# Shaping a nanobody against Cmr5

The starting design is a nanobody (VHH) directed at Cmr5, a CRISPR type III-B/RAMP module-associated protein from Methanomicrobiales.

Target sequence, possibly a single domain: MPKNNVLTRNQVRAKIAYNLVSSPEAKGDKDYPKLAKKFPALVHTCGLAQAIAFVRAKEGDTGTVYLNHLSSVMGRSRNDLEERSHSALLPEYQRLSLEAIESASWIKRYAEALLKESEP

Starting nanobody: QVQLVESGGGLVQPGGSLRLSCAASGINLAAYDAGWYRQAPGKQRELVARSLLVGPPEYADSVKGRFTISRDNDKSTVYLQMNSLKPEDTAVYYCNIQRVLSEDPDGANSWGQGTQVTVSS

Structure prediction before any mutation:
């Protein structure tokens, strides 16, 4: 019997992203929306590995929360995401980067819709 | 480093109620299926209830109508309300979480250490 009401992989990612952006750890962190909005562009500008390294180096606790969220939307542990961003060969690295951009785009979309940024 | 800590177990008379809690740290439950399993001495661990990210909760036939699973993603906590308890419900109850999307064939399963539930006069 075929399964009814099965969501696509992308719909599942969107659901996870919505839940995570709605969480107290995202809503209670006024710097999270800034990071969520800029991360897709960071990947475009610097590549995935450098974007992750920037977040780890510069974003503190907010960066940790964000990378946990991103990896969860991608269906990976944070450690797996970070390790593969350094070690994956080109075909896997390109696929990983596309997964990260698509997942980060969902997070950005919901951050724009649901969260308020900290004052400049 | 996911950690699951169960609580709420104890000794209760037949017909009584207990509420189990499973506090998850190191993760946000919003990306996970969560569940309760139980194991009586000399028996295999069996599913009791699952709270799915997508879809309705699932229950073992033996507990339908008596047990209710729920979750609070904001508190990273899974609950099992157990009503109309029977002696055959006596077991160690384990919390389990599983990542819904997994690029790892084994999935990301995590288990708690368990909490004892004893139903006896």
């Amino acid at each position: 019997m075929p399964k009814n009401n099965v969501l696509t992989r992308n719909q599942v990612r969107a659901k996870i992203a919505y839940n995570l952006v709605s969480s107290p750890e995202a809503k209670g962190d006024k710097d999270y929306p800034k990071l969520a909005k800029k991360f897709p562009a960071l990947v475009h500008t610097c590549g995935l590995a450098q974007a992750i390294a920037f977040v780890r180096a510069k974003e503190g606790d907010t960066g940790t929360v964000y990378l946990n969220h991103l990896s969860s939307v991608m269906g990976r542990s944070r450690n797996d995401l970070e390790e593969r961003s350094h070690s994956a060969l080109l075909p896997e690295y390109q696929r990983l980067s596309l997964e990260a951009i698509e997942s980060a785009s969902w997070i950005k979309r919901y951050a724009e819709a649901l969260l308020k940024e900290s004052e400049p | 480093q996911v950690q699951l800590v169960e609580s709420g177990g104890g000794l209760v008379q037949p017909g009584g109620s207990l509420r189990l809690s499973c506090a998850a740290s190191g993760i946000n439950l919003a990306a996970y299926d969560a569940g309760w399993y139980r194991q009586a001495p000399g028996k295999q661990r069996e599913l009791v209830a699952r709270s799915l990210l997508v879809g309705p909760p699932e229950y073992a036939d033996s507990v339908k109508g008596r047990f209710t699973i729920s979750r609070d993603n904001d508190k990273s906590t899974v609950y099992l309300q157990m009503n109309s308890l029977k002696p055959e419900d006596t077991a160690v109850y384990y919390c389990n979480i599983q990542r819904v999307l997994s690029e790892d064939p084994d999935g990301a399963n995590s288990w708690g250490q368990g909490t004892q539930v004893t139903v006896s006069s």

Every structure and outcome here is a computational prediction, and none comes from experiment. Numbering runs sequentially along each chain, without an antibody scheme.

The nanobody lies across a largely helical surface. In CDR1, Asn28 and Ala30 rest on target Leu20, Asn28 hydrogen-bonds to target Glu25, and Ala31 meets target Ile16. In CDR2, Leu53 and Val54 touch target Ile16 and Leu7, respectively. Framework Asp74 sits against target Pro24.

In CDR3, Leu101 covers target Val12 and Ile16, while Arg99 and Glu103 lie along the target loop at Gly75 and Arg76. Glu103 also makes a backbone-to-backbone hydrogen bond with Gly75 and a salt bridge with target Arg9, although it sits near the like-charged target Glu99.

## Variant 1

P57D with V100A is predicted to be neutral, so the starting design stays. CDR2 position 57 has no lasting target contact either way, and Ala100 gives up valine's faint touch on target Val12. Binder Leu101 trades target Val12 and Ile16 for Arg9 and Gly75, and binder Val54 gains target Lys15. These exchanges may roughly cancel.

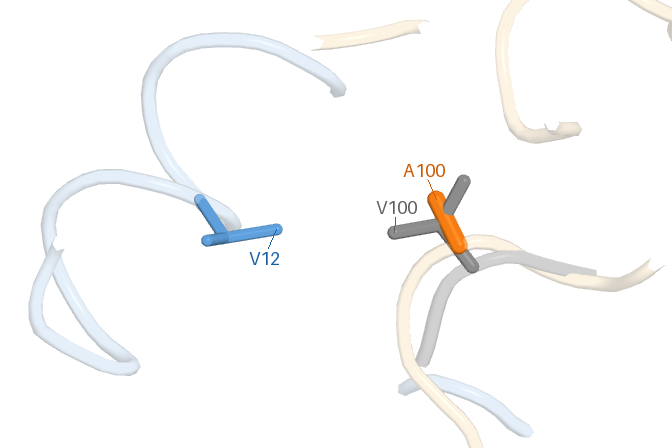
V100A beside target Val12, with the old side chain gray, the new one orange and target residues blue. Dashes in these pictures mark polar contacts in a single prediction; the text follows the consensus of the predictions, so the two can differ.

## Variant 2

V54E with R99I comes out far behind the start in the prediction and is dropped. No reliable pose emerges. Glutamate puts a charge where valine met the nonpolar target Leu7, and isoleucine lacks arginine's reach and hydrogen-bond donors beside target Gly75 and Arg76. Either could be responsible.

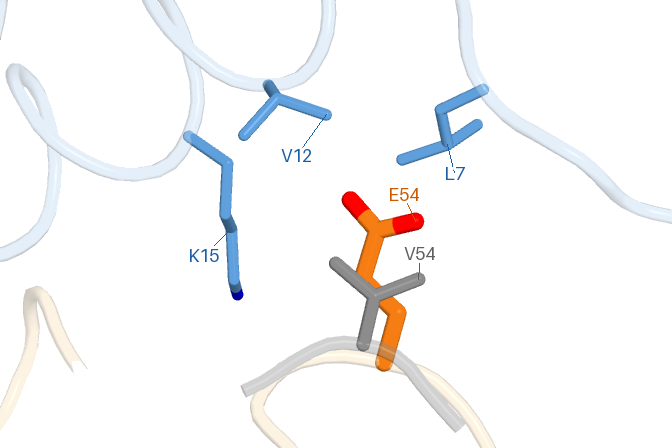
V54E laid onto the earlier design's pose, near target Leu7, Val12 and Lys15.

## Variant 3

Combining R99K and L101Q is predicted to be deleterious, and the start is retained. The binder's placement becomes uncertain. Lysine keeps the positive charge beside the target's Gly75 loop but lacks arginine's flat guanidinium group. Glutamine brings a polar amide to where leucine covered target Val12 and Ile16, plausibly a poorer match.

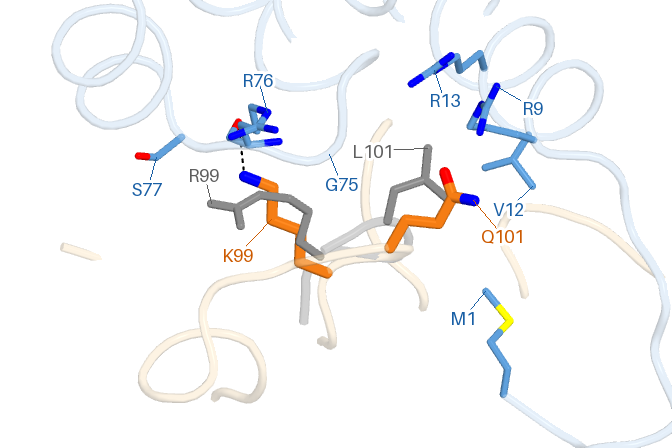
L101Q and R99K amid target Arg9, Val12, Arg13, Gly75 and Arg76.

## Variant 4

The pair N28D and L53I falls behind in the prediction and is not kept. With no dependable pose, the cause can only be inferred. Aspartate turns a hydrogen-bond partner of target Glu25 into a like charge, while isoleucine branches closer to the backbone than the leucine that lay on target Ile16.

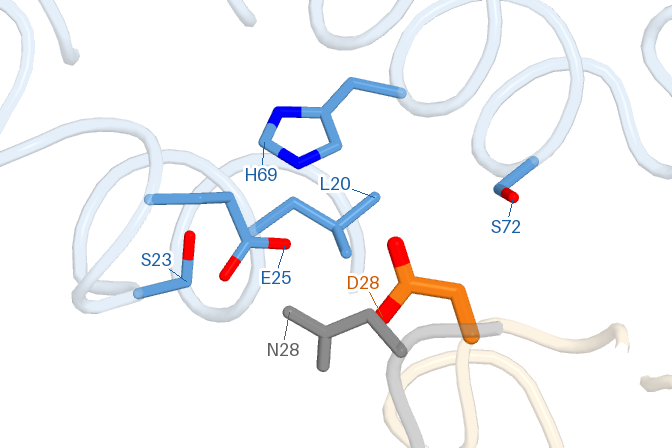
N28D near target Leu20, Glu25 and His69.

## Variant 5

A30P and A31L together are predicted to be deleterious, leaving the start in place. The model cannot settle on a pose. Both CDR1 alanines sat against a target helix, at Leu20 and Ile16, respectively. Proline restricts the backbone and leucine needs more room, so either might disturb that fit.

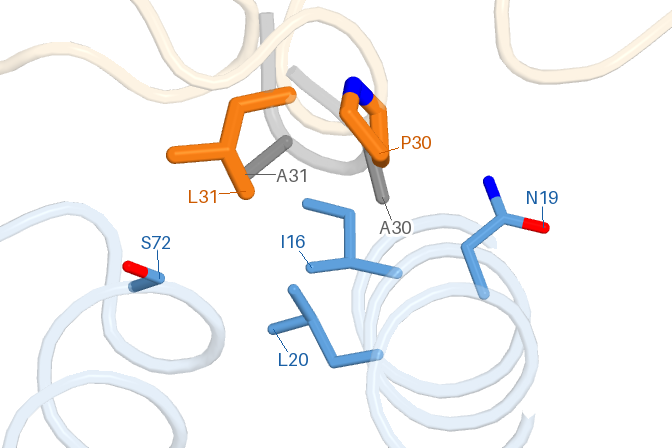
A31L and A30P facing target Ile16, Asn19 and Leu20.

## Variant 6

L53V with V100A comes out ahead in the prediction and becomes the best design so far. The shorter Val53 leaves target Ile16 for Lys15, whose long hydrocarbon stem can accommodate a nonpolar neighbor. Ala100 still grazes target Val12. Binder Val54 also gains Lys15, and binder Leu101 gains target Arg9 while losing Ile16.

Similar shifts accompany V100A in variant 1 without a net benefit. That points toward Val53, although neither replacement is tested alone.

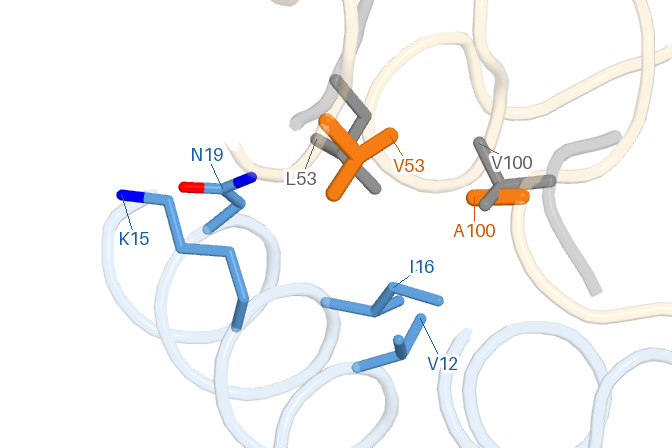
L53V and V100A along target Val12, Lys15, Ile16 and Asn19.

## Variant 7

Adding A100L and D104K to variant 6 is predicted to be deleterious, and both are discarded. Leu100 reaches target Val12 and Ile16, and Lys104 removes a like-charge pairing with target Asp80 without finding a steady partner. However, binder Glu103 switches its salt bridge from target Arg9 to Arg76 and packs less against the latter. This rearrangement of CDR3 may outweigh the local gains.

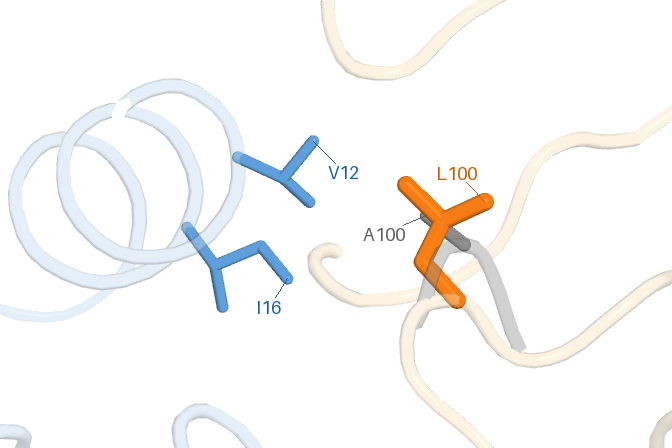
A100L next to target Val12 and Ile16.

## Variant 8

With V53R and S102Y, the design drops far behind in the prediction, so variant 6 stands. No trustworthy pose remains. Arginine places a positive charge where valine rested on target Lys15, inviting repulsion. Tyrosine adds a large ring where serine only skimmed target Gly75, and might crowd that loop.

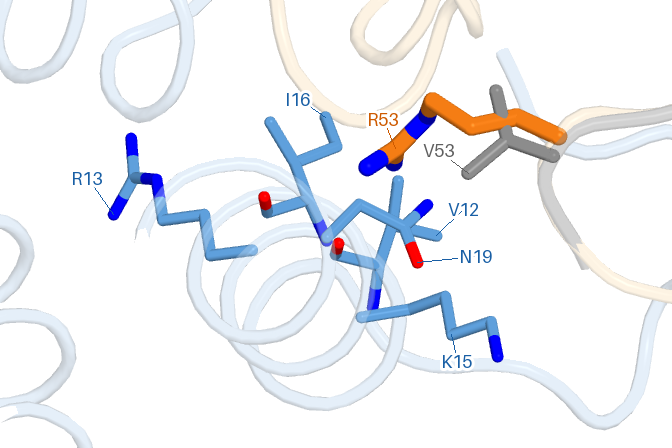
V53R laid onto the earlier design's pose, near target Arg13, Lys15 and Ile16.

## Variant 9

A30G with N109E is predicted to be beneficial, and both are carried forward. Position 30 exchanges its methyl contact with target Leu20 for a backbone hydrogen bond to target Asn19. Glycine's flexibility may let CDR1 approach the helix differently. CDR3 position 109 has no stable target contact before or after, though an indirect contribution remains possible.

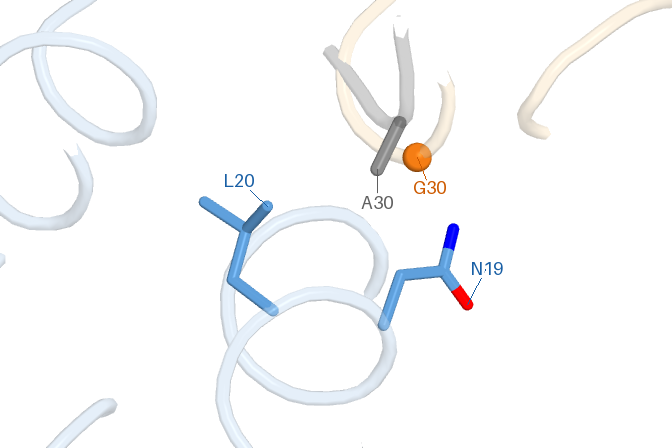
A30G beside target Asn19 and Leu20.

## Variant 10

L101D plus S102L comes out far behind variant 9 in the prediction and is rejected. Leu101 lay against target Arg9, Arg13 and Gly75, but aspartate retains only Gly75. An acid might seem suited to arginines, yet their stems may favor a nonpolar partner.

Leu102 loses serine's light touch on Gly75. Binder Arg99 and Glu103 also lose their hydrogen bonds to the backbone of that target loop, a cost that new packing on Gly75 and Arg9, respectively, apparently cannot repay.

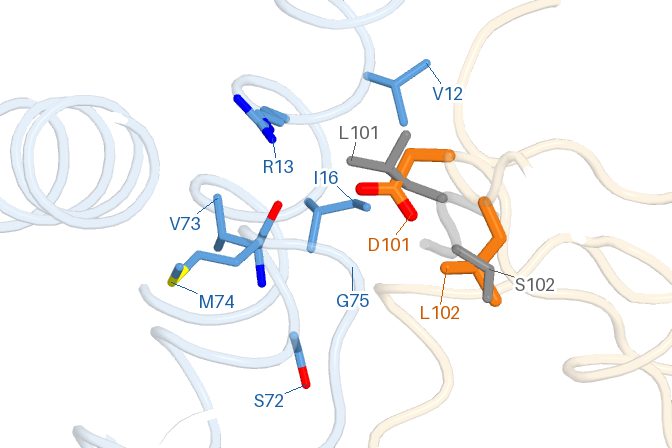
L101D and S102L near target Val12, Arg13, Ile16 and Gly75.

## Variant 11

G30Q with L101E is predicted to be strongly deleterious, and variant 9 remains the best design so far. The pose is unresolved. Glutamine adds bulk and restricts the backbone where glycine bonded to target Asn19. Glutamate reaches farther than aspartate but again removes leucine's nonpolar surface beside target Arg9 and Arg13.

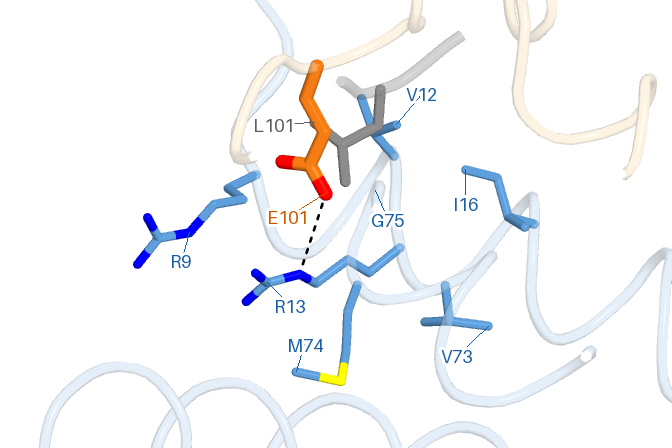
L101E among target Arg9, Val12, Arg13 and Gly75.

## Variant 12

The prediction puts N28L with Q98K ahead, making this the best design so far. Leu28 gives up the hydrogen bond to target Glu25, keeps target Leu20 and gains target Asn68 and His69. Nonpolar packing across neighboring helices may be worth more than an exposed hydrogen bond. CDR3 position 98 makes no persistent contact as either residue, so its share is unclear.

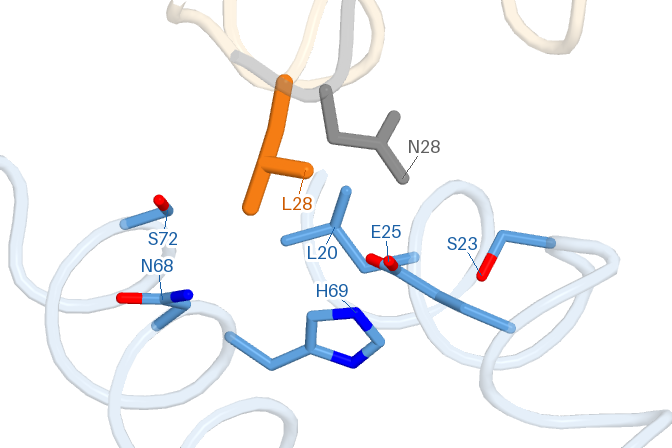
N28L among target Leu20, Glu25, Asn68 and His69.

## Variant 13

L28F with L52P lands far behind variant 12 in the prediction and is set aside. Phe28 touches target Asn19 and Leu20 but loses Asn68 and His69, suggesting that the ring fits less well between the helices. Position 52 has no steady target contact either way, but proline could distort CDR2 beside binder Val53 and Val54.

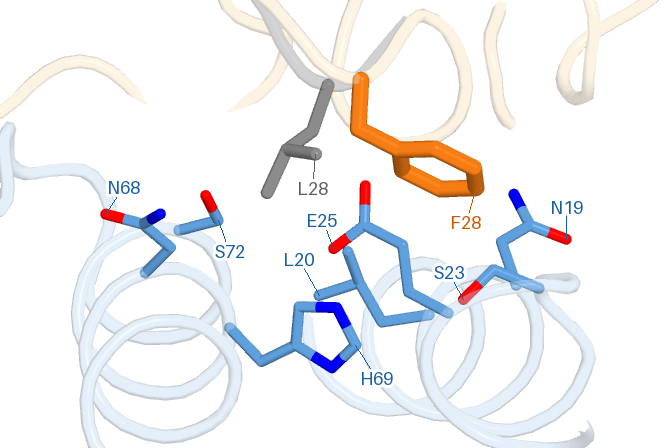
L28F near target Asn19, Leu20, Asn68 and His69.

## Variant 14

A31W and R99Q are together predicted to be strongly deleterious, and neither is kept. The binder adopts a different pose. Whereas Ala31 touched only target Ile16, tryptophan spreads over target Arg9, Val12, Arg13, Ile16, Met74 and Gly75 and hydrogen-bonds to the Val73 backbone. Gln99 lies on target Leu7, without arginine's bond to the target Arg76 backbone. The broad tryptophan contact seems to come at the expense of the earlier fit.

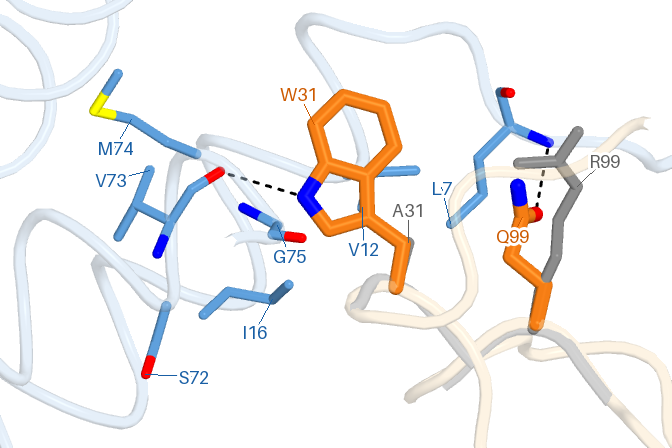
A31W and R99Q with the old binder laid onto the new pose, near target Leu7, Val12, Ile16 and Val73.

## Variant 15

V54I with L101I is predicted to be neutral, so variant 12 stays. Ile54 preserves the contacts with target Leu7 and Lys15, and Ile101 adds target Val12 to Arg9 and Arg13. Binder Glu103 gains a salt bridge with Arg13, while binder Arg99 loses its bond to the target Arg76 backbone. Both positions appear to tolerate a similar aliphatic side chain.

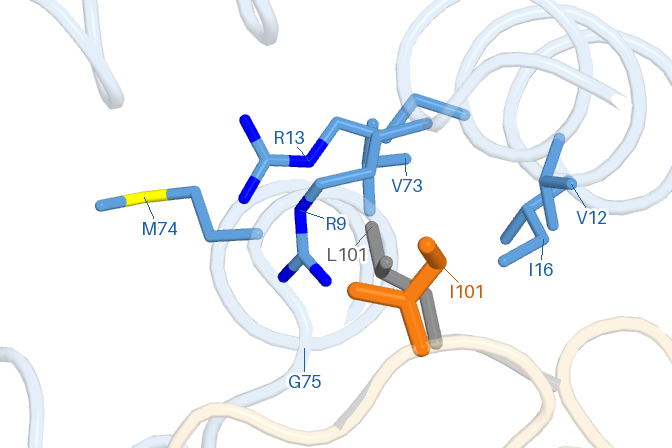
L101I beside target Arg9, Val12 and Arg13.

## Variant 16

A31T with R99M comes out far behind in the prediction and is abandoned. Thr31 keeps target Ile16 and adds Leu20 and Ser72, and binder Leu101 gains target Val12. However, binder Leu28 loses target His69, and Met99 has no lasting contact. Methionine cannot donate arginine's hydrogen bond to the target Arg76 backbone, a plausible cost, though threonine may also displace CDR1.

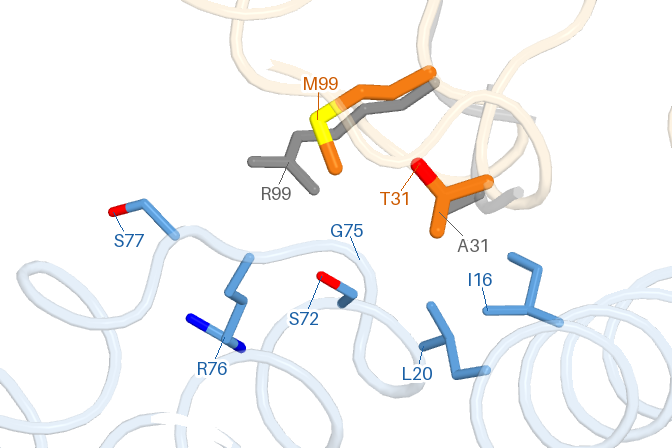
R99M and A31T near target Ile16, Leu20, Ser72 and Arg76.

## Variant 17

L28N with E58K is predicted to be deleterious against variant 12 and is not adopted. Asn28 keeps target Leu20 and recovers the bond to Glu25, but loses Asn68 and His69. Binder Ala31 comes off target Ile16, and binder Arg99 off target Arg76. CDR2 position 58 has no regular contact with either charge. The reversal supports leucine at position 28, though E58K prevents a clean attribution.

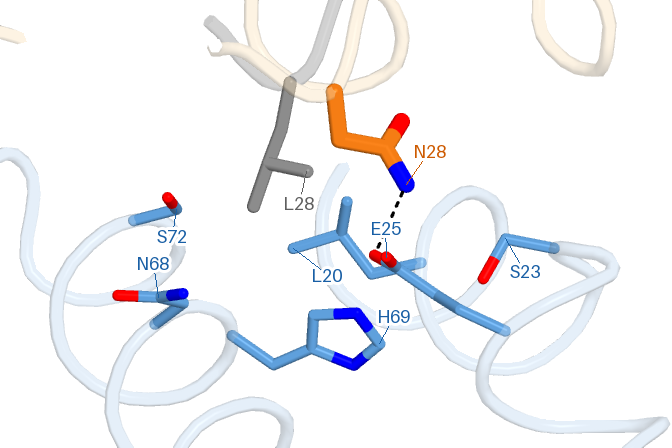
L28N near target Leu20, Glu25, Asn68 and His69.

## What the predictions favor for Cmr5

Variant 12 is the best overall, far ahead of the start in the prediction and with a confidently modelled interface. It carries N28L, A30G, L53V, Q98K, V100A and N109E.

Final nanobody: QVQLVESGGGLVQPGGSLRLSCAASGILLGAYDAGWYRQAPGKQRELVARSLVVGPPEYADSVKGRFTISRDNDKSTVYLQMNSLKPEDTAVYYCNIKRALSEDPDGAESWGQGTQVTVSS

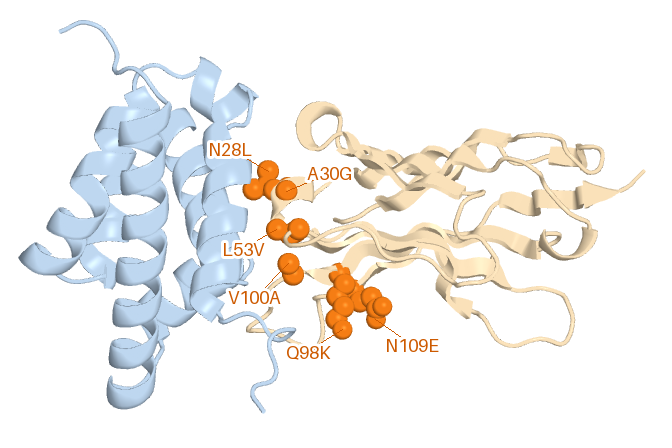
The final complex, with the target pale blue, the binder pale orange and side chains that differ from the start as orange spheres.

Because replacements come in pairs, each preference is an inference. In CDR1, the predictions favor leucine at position 28, spanning target Leu20, Asn68 and His69. They also favor small residues next to it: Gly30 bonding through its backbone to target Asn19, and Ala31 against target Ile16. In CDR2, compact aliphatic residues at 53 and 54 suit target Lys15 and Leu7. Framework Asp74 stays on target Pro24 but is never varied.

In CDR3, the predictions favor Arg99 beside target Arg76, a small residue at 100, and leucine or isoleucine at 101 against target Arg9 and Arg13. Glu103, also never varied, links target Arg9 with the Gly75 backbone. Positions 98 and 109 have no evident direct role.

The predictions argue against replacing Arg99, adding bulk at 30, 31 or 102, placing an aromatic ring at 28, or putting charges at 53, 54 or 101. Although this target surface is rich in basic residues, it appears to favor modest nonpolar side chains along their stems, supported by well-placed polar bonds.